Target, RNA pyrophosphohydrolase: MTQVLYGPRLGKEGELRVGCSAVIFDQAREKVLLTQRADNGHWCLPGGHMESGESAAEACEREVLEETGLKVRAKRLLGVYSNPDQLVIYKDGNKAFFVVLNFEAEVLEGEVGLSEETTAFGWFTPDEMDTMPIHANHTLRVRDALREDSPVMR

Starting design, a 91-residue minibinder: GKEEELRRLEEEVKELYRESKELLSKVESPKDEEAKRRFKEKKHKMVDILSKAFDLGVSKKELRELIRQLFEVKKIFFSKYPQEYADQYFA

In silico complex, binder last:
């Protein structure tokens, strides 16, 4: 089972990786798009690994399209998340230290219904998220999207 | 034109879809790193083509089919490599 561990500078144990996440608001800017993991029912922001040869914004847009079928544009950087005390340990024993670039993205084309046949999605208010099985890191990124002093350095 | 480019994109996705299904059908262990790497390359190409199809303004019916093919092979992939699904969670 993949674990997230915390300890003084524990991230030093991991291979450095760059990831991205997307905060996508509905048209009324009241709800945020989340995807639901099939393996444990947890909700999360769309996102994934940045690959060699793409910009961070491109990775964000690609991951959203890949996961949801929505064509989006990354509009602004919301924050950088690079807690040196955090370490991800995968089931195979591999260890990673993530720097996550969180973007606000807007839907250009597509509808969530185009992809719902194969992946669970939902639109939730930030308050609704407080009662859901969702990792605290993802709720923090949504709360940061509502701040007036973005981008944040975390 | 537009219609010719769309046909080309659709044919390319269809080929990637078939190749992906064949590749993944041969995977017997989640430790097959070479098959995993090859699938990810094909997936990225499928996603790029889907993005180009959006730029061309294709119909909802055509978009649904491209998305369906992508999601079907991803579903097979996660059945063979369940750890990869977990890895998305922390990006």
């Amino acid at each position: 089972m993949t674990q997230v561990l915390y300890g003084p500078r524990l991230g030093k144990e991991g291979e450095l990786r760059v990831g991205c996440s997307a905060v996508i608001f509905d048209q009324a800017r009241e709800k945020v798009l989340l995807t639901q993991r099939a393996d444990n029912g947890h909700w999360c922001l769309p996102g994934g690994h940045m690959e060699s040869g793409e910009s961070a914004a491109e990775a964000c847009e690609r991951e959203v399209l890949e996961e949801t079928g929505l064509k989006v544009r990354a509009k602004r950087l919301l924050g950088v998340y690079s807690n040196p005390d955090q370490l991800v340990i995968y089931k195979d024993g591999n260890k990673a230290f993530f720097v996550v670039l969180n973007f606000e993205a807007e839907v250009l084309e597509g509808e969530v219904g185009l992809s719902e046949e194969t992946t669970a999605f939902g639109w939730f208010t930030p308050d609704e998220m407080d009662t859901m099985p969702i990792h605290a890191n993802h709720t923090l990124r949504v709360r940061d999207a509502l701040r007036e002093d973005s981008p944040v350095m975390r | 034109g537009k219609e010719e480019e769309l046909r080309r994109l659709e044919e390319e996705v269809k080929e990637l879809y078939r190749e992906s299904k064949e590749l993944l059908s041969k995977v017997e262990s989640p430790k097959d790193e070479e098959a995993k790497r090859r699938f990810k390359e094909k997936k990225h190409k499928m996603v790029d083509i889907l993005s180009k199809a959006f730029d061309l303004g294709v119909s909802k019916k055509e978009l649904r089919e491209l998305i369906r093919q992508l999601f079907e092979v991803k579903k097979i992939f996660f059945s063979k490599y369940p750890q990869e699904y977990a890895d998305q969670y922390f990006a």

The binder's second and third helices lie against target residues that include acidic Glu66 and Glu67, basic Lys71 and nonpolar Leu65 and Leu114. Its fourth helix and tail reach toward target Arg37, Gly48 and Arg141. All structures and binding outcomes here are computed, not measured.

Each mutant is built from and compared with the working design, the best so far. Swaps are always in the binder.

## Mutant 1

Q: What does swapping tyrosine 85 to tryptophan do to binding?

A: It weakens predicted binding. Tyr85 hydrogen-bonds to the backbone of target Gln36 and Ala38 and rests against Arg37. Tryptophan, larger and lacking the hydroxyl, finds no lasting contact, and the binder shifts.

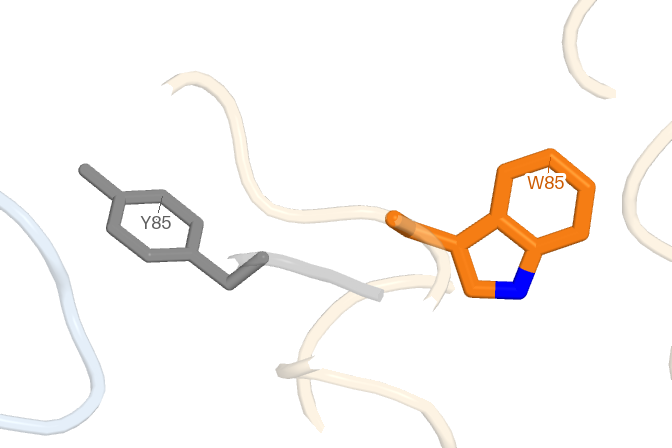
Tyrosine 85 to tryptophan, with the old binder overlaid on the new pose: old side chain gray, new orange, and no target residues (otherwise blue) near enough to draw. Each close-up shows one of several predicted models, with close polar atoms joined by dashes; the text goes by what most predictions agree on, which may be fewer bonds.

## Mutant 2

Q: Would swapping leucine 70 to glutamate make the complex more or less stable?

A: Less stable, as modelled. Leu70 only grazes target Glu66. Glutamate sets a negative charge against that acid, so repulsion is the likely cost.

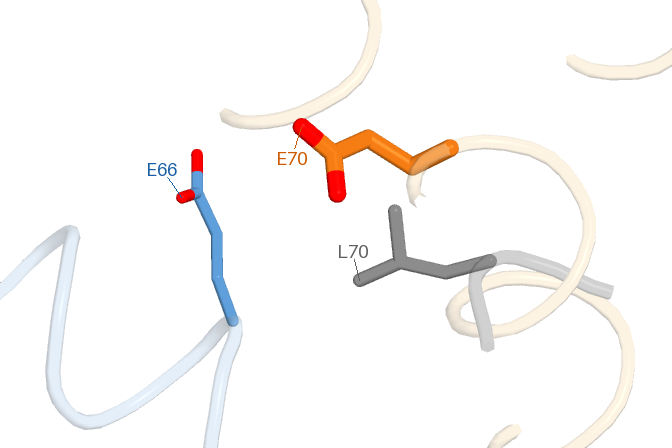
Leucine 70 to glutamate, beside target Glu66.

## Mutant 3

Q: For tighter binding, is arginine 64 to tyrosine with phenylalanine 71 to asparagine worth synthesizing?

A: No, it is predicted to bind far worse. Arg64 normally leans on target Leu114, and Phe71 covers target Glu66, Glu67, Thr68 and Thr118. The mutant cannot be placed reliably, and neither swap can be blamed alone.

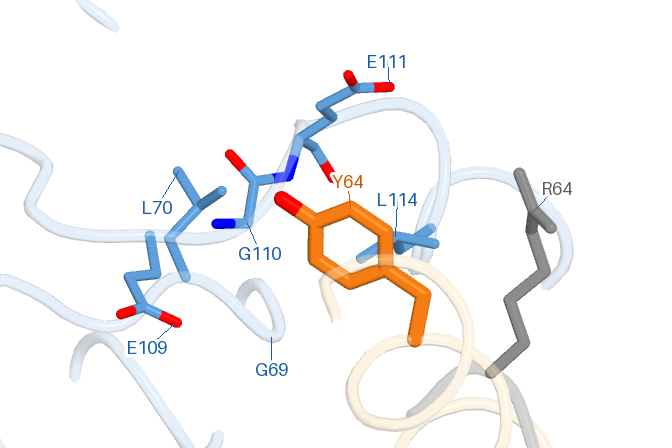
Arginine 64 to tyrosine, overlaid on the earlier pose near target Glu111 and Leu114.

## Mutant 4

Q: What does swapping tyrosine 85 to phenylalanine do to binding?

A: It weakens predicted binding. The hydrogen bonds to target Gln36 and Ala38 vanish, the ring loses its hold, and the binder shifts. Since tryptophan also fares worse, tyrosine's hydroxyl probably anchors this position.

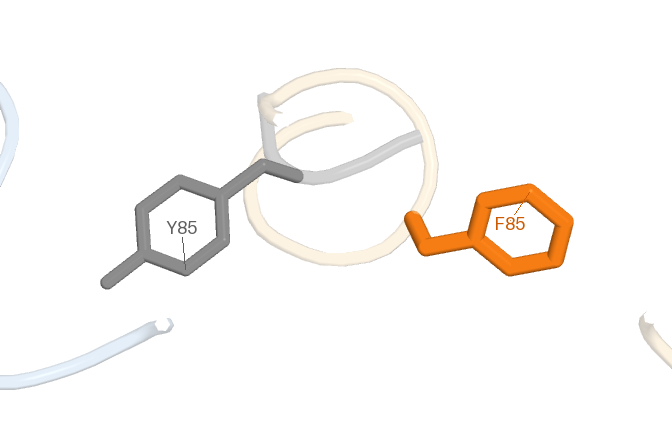
Tyrosine 85 to phenylalanine, with the old binder overlaid on the new pose and no target residue in drawing range.

## Mutant 5

Q: With valine 47 to alanine and alanine 91 to leucine, would the complex be more or less stable?

A: Far less stable, by prediction. Val47 sits against target Leu65 and Glu66, while Ala91 touches target Gly48. No dependable pose emerges, so new contacts offer no explanation.

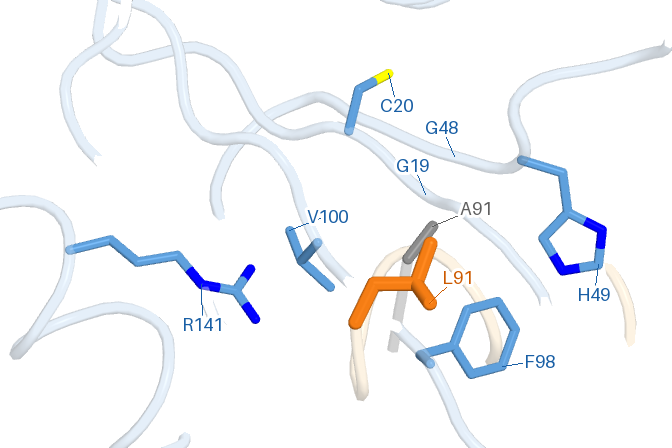
Alanine 91 to leucine, near target Gly48, Phe98 and Arg141.

## Mutant 6

Q: Is phenylalanine 54 to glutamine with alanine 91 to leucine worth making for tighter binding?

A: Probably not; predicted binding looks unchanged. Gln54 only brushes the target patch around Lys71 and Glu109 that phenylalanine covers. Leu91 meets target Phe98 and keeps its backbone hydrogen bond to target Arg141. Leucine's tolerance here hints that trimming binder Val47 is what hurts mutant 5.

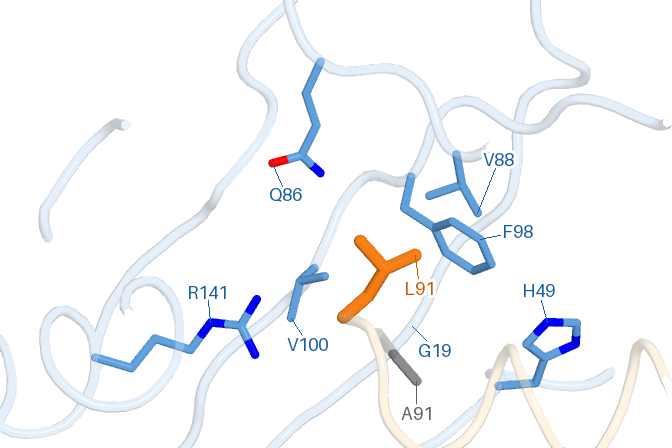
Alanine 91 to leucine, with target Phe98, Val100 and Arg141.

## Mutant 7

Q: What does swapping serine 51 to aspartate do to binding?

A: Nothing notable; computed binding holds steady. A hydrogen bond to target Lys71 becomes a salt bridge, whose benefit may be offset by the cost of stripping water from the charges.

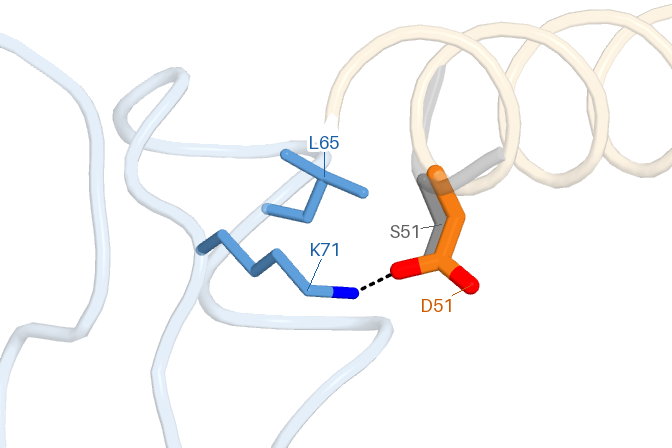
Serine 51 to aspartate, with target Leu65 and Lys71.

## Mutant 8

Q: Would histidine 44 to glutamine plus leucine 70 to arginine make the complex more or less stable?

A: Far less stable, as modelled. His44 ordinarily lies against target Glu51 and Arg62, and Leu70 skims target Glu66. Arginine might seem suited to that acid, but the mutant has no trustworthy pose, leaving the cause unresolved.

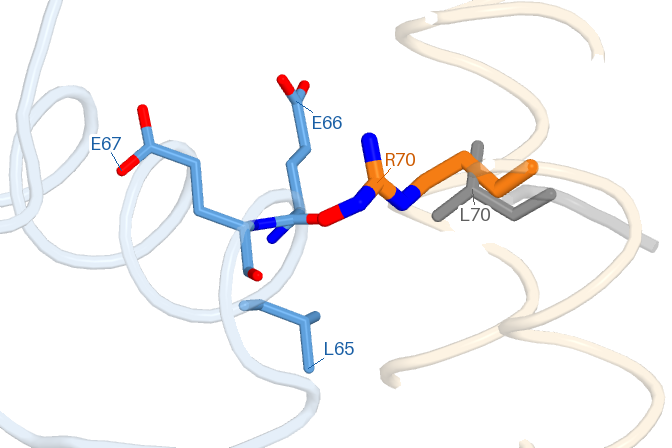
Leucine 70 to arginine, near target Leu65, Glu66 and Glu67.

## Mutant 9

Q: For tighter binding, is aspartate 55 to leucine with glutamine 88 to phenylalanine worth synthesizing?

A: No, it is expected to bind worse. Position 88 trades contact with target Glu67 for a pocket around Gly19, Gly48 and Val100. Leu55 gives up the salt bridge to target Lys71, a loss that may outweigh the new packing.

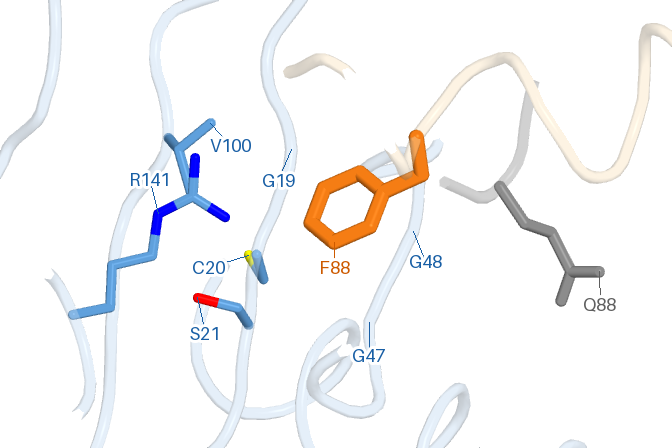
Glutamine 88 to phenylalanine, among target Gly19, Gly48 and Val100.

## Mutant 10

Q: What do lysine 74 to isoleucine and aspartate 87 to tyrosine do to binding?

A: They greatly weaken predicted binding. Ile74 touches target Glu66 but cannot replace lysine's hydrogen bond to its backbone. Position 87 leaves target Tyr90 for the pocket around Gly48, while binder Tyr85 loses its bond to target Ala38. Either swap could be responsible.

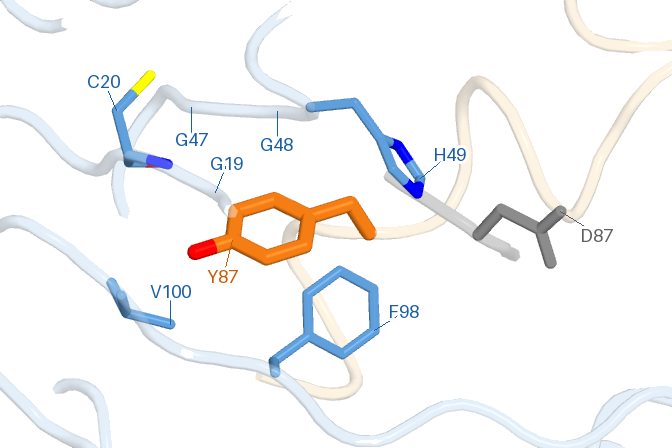
Aspartate 87 to tyrosine, among target Cys20, Gly48 and Phe98.

## Mutant 11

Q: Would swapping lysine 74 to arginine make the complex more or less stable?

A: More stable, by prediction. Arginine keeps the hydrogen bond to the backbone of target Glu66, adds a salt bridge to its side chain and touches target Glu67. Its broad, positive tip probably suits this acidic patch. Arg74 enters the working design.

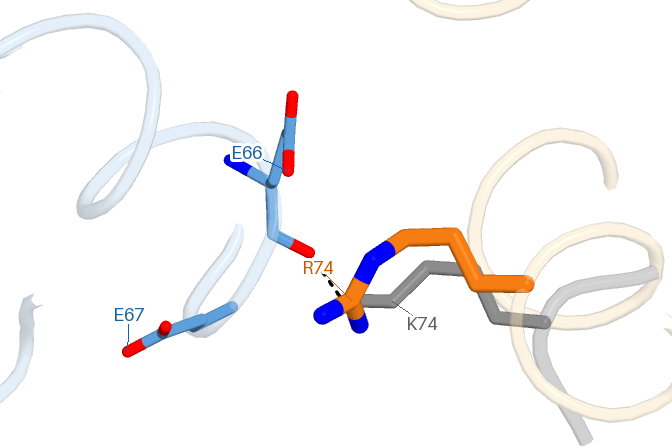
Lysine 74 to arginine, with target Glu66 and Glu67.

## Mutant 12

Q: Is phenylalanine 54 to methionine with phenylalanine 71 to valine worth making for tighter binding?

A: Yes, predicted binding is far stronger. Met54 retains contact with target Lys71 and Glu109, while position 71 moves from target Glu67 and Thr68 to Thr118. These contacts hardly explain so large a gain; perhaps shedding bulky rings lets the helices settle. Both swaps carry forward.

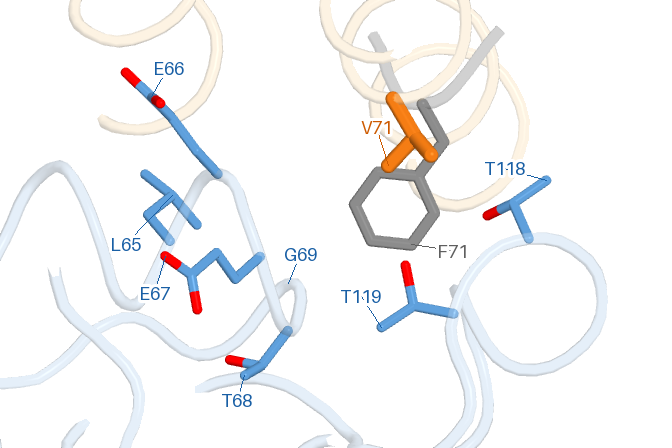
Phenylalanine 71 to valine, near target Glu67, Thr68 and Thr118.

## Mutant 13

Q: What do lysine 40 to tyrosine and isoleucine 67 to histidine do to binding?

A: Little; modelled binding holds steady. Tyr40 touches target Glu51 without lysine's salt bridge. His67 exchanges packing against target Leu114 and Ser115 for hydrogen bonds to the target backbone at Leu65, Glu66 and Gly69. Gains and losses may cancel, and neither swap is kept.

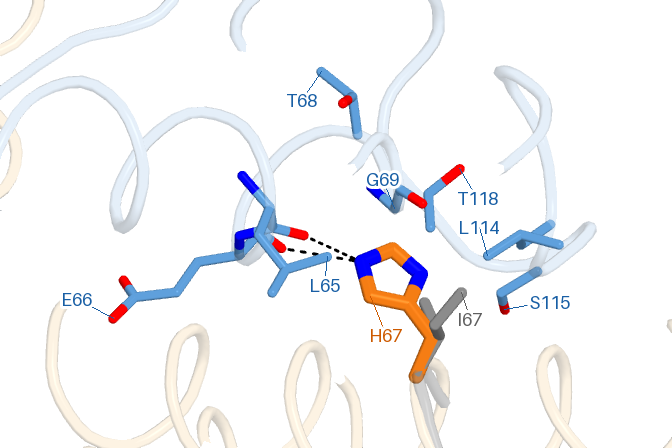
Isoleucine 67 to histidine, near target Leu65, Glu66, Gly69 and Leu114.

## Mutant 14

Q: With tyrosine 89 to glutamate and alanine 91 to valine, would the complex be more or less stable?

A: More stable, as computed. Glu89 loses tyrosine's contact with target His135 but gains a salt bridge to target Arg37 and a hydrogen bond to target Asn40. Val91 reaches target Gly19 and Gly48 while still touching Phe98. Charge pairing and fuller packing may each contribute, and both swaps join the working design.

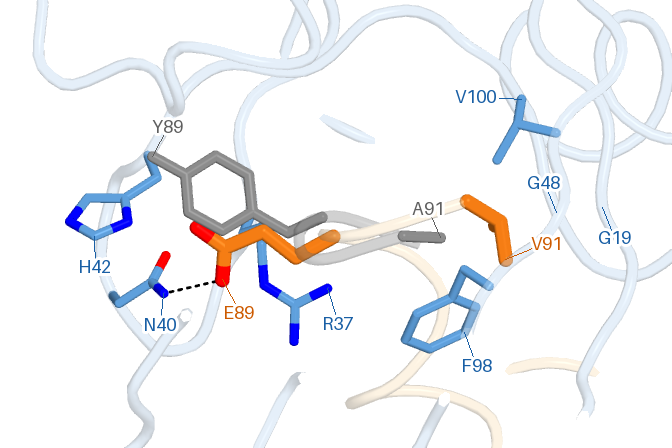
Tyrosine 89 to glutamate and alanine 91 to valine, with target Arg37, Asn40, Gly48 and Phe98.

## Mutant 15

Q: For tighter binding, is aspartate 55 to tryptophan worth synthesizing?

A: No, it is predicted to bind far worse. The salt bridge to target Lys71 disappears, and tryptophan finds no stable partner. As with leucine in mutant 9, the missing negative charge probably matters.

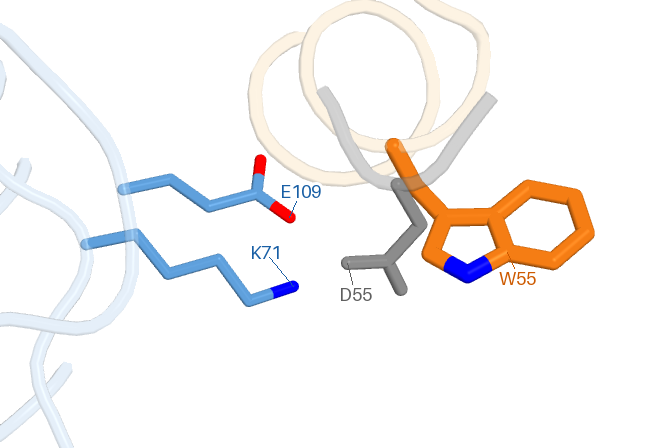
Aspartate 55 to tryptophan, near target Lys71 and Glu109.

## Mutant 16

Q: What does swapping lysine 60 to asparagine do to binding?

A: It weakens predicted binding. Short, neutral asparagine still touches target Leu114 but lacks lysine's salt bridge to target Glu111, the likely reason for the drop.

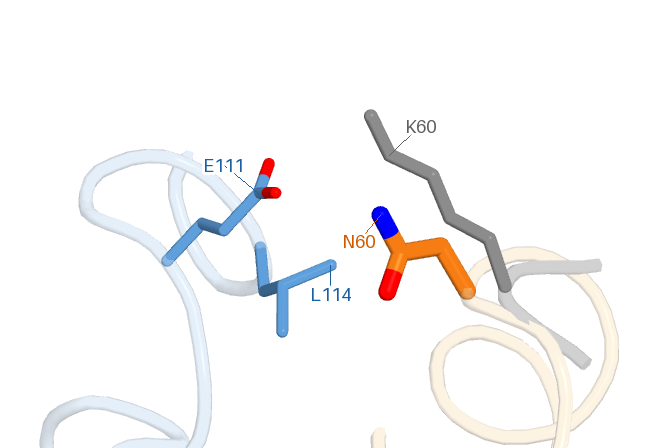
Lysine 60 to asparagine, with target Glu111 and Leu114.

## Mutant 17

Q: Would serine 51 to lysine plus arginine 68 to leucine make the complex more or less stable?

A: Less stable, as modelled. Lys51 rests on target Leu65, giving up serine's hydrogen bonds to target Lys71. Position 68 moves from target Glu117 to Thr118. Adding positive charge near a lysine and removing it near a glutamate could both hurt.

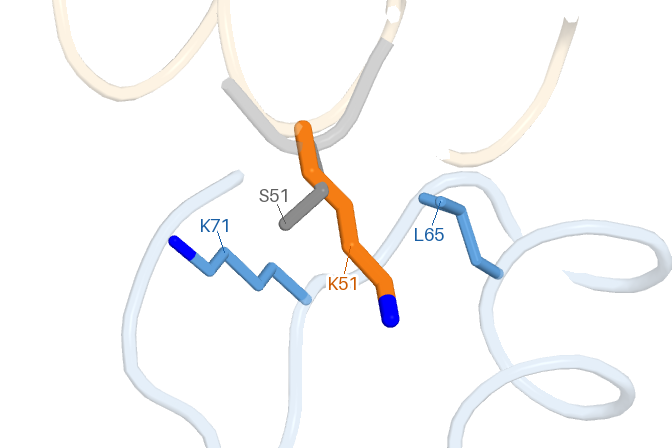
Serine 51 to lysine, with target Leu65 and Lys71.

## Mutant 18

Q: Is arginine 64 to tyrosine with glutamine 88 to tyrosine worth making for tighter binding?

A: No, expected binding is far weaker. Tyr64 still touches target Leu114 but loses the hydrogen bond to its backbone. Tyr88 keeps a hydrogen bond to target Glu67 but drops those to target Gly47 and Glu63. Losses at either position could explain the result.

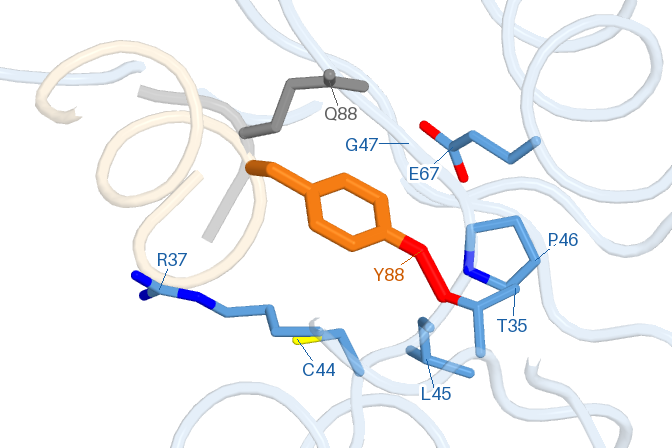
Glutamine 88 to tyrosine, near target Arg37, Cys44, Gly47 and Glu67.

## What the target wants

The best design overall is mutant 14: GKEEELRRLEEEVKELYRESKELLSKVESPKDEEAKRRFKEKKHKMVDILSKAMDLGVSKKELRELIRQLVEVRKIFFSKYPQEYADQEFV

It carries Met54, Val71, Arg74, Glu89 and Val91, and is predicted to bind far better than the start.

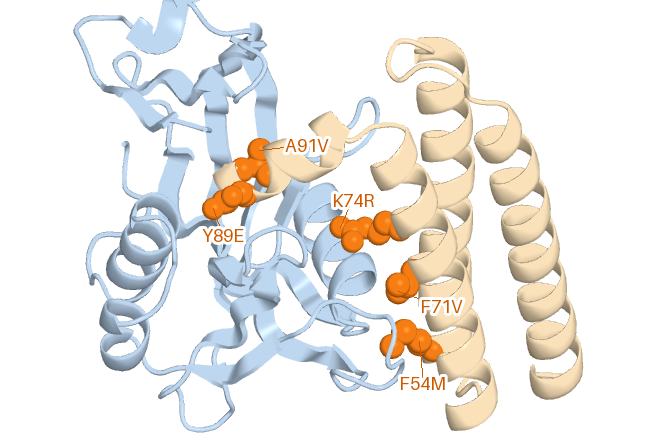
The final complex, with the target pale blue, the binder pale orange and side chains that differ from the start as orange spheres.

The predictions favor matching local charge: Arg74 against target Glu63, Glu66 and Glu67, Asp55 against target Lys71, and Lys60 against target Glu111. They also favor Tyr85, whose hydroxyl reaches the target backbone, and accept serine or aspartate at binder position 51. Met54 with Val71, and Glu89 with Val91, are favored as pairs, suggesting modest nonpolar side chains at 54, 71 and 91 and an acid facing target Arg37. Binder His44, Val47, Arg64 and Gln88 seem worth keeping, though that evidence comes only from paired swaps.

The predictions argue against an acid at binder position 70, other aromatic rings at 85, and giving up salt bridges or hydrogen bonds merely to add bulk.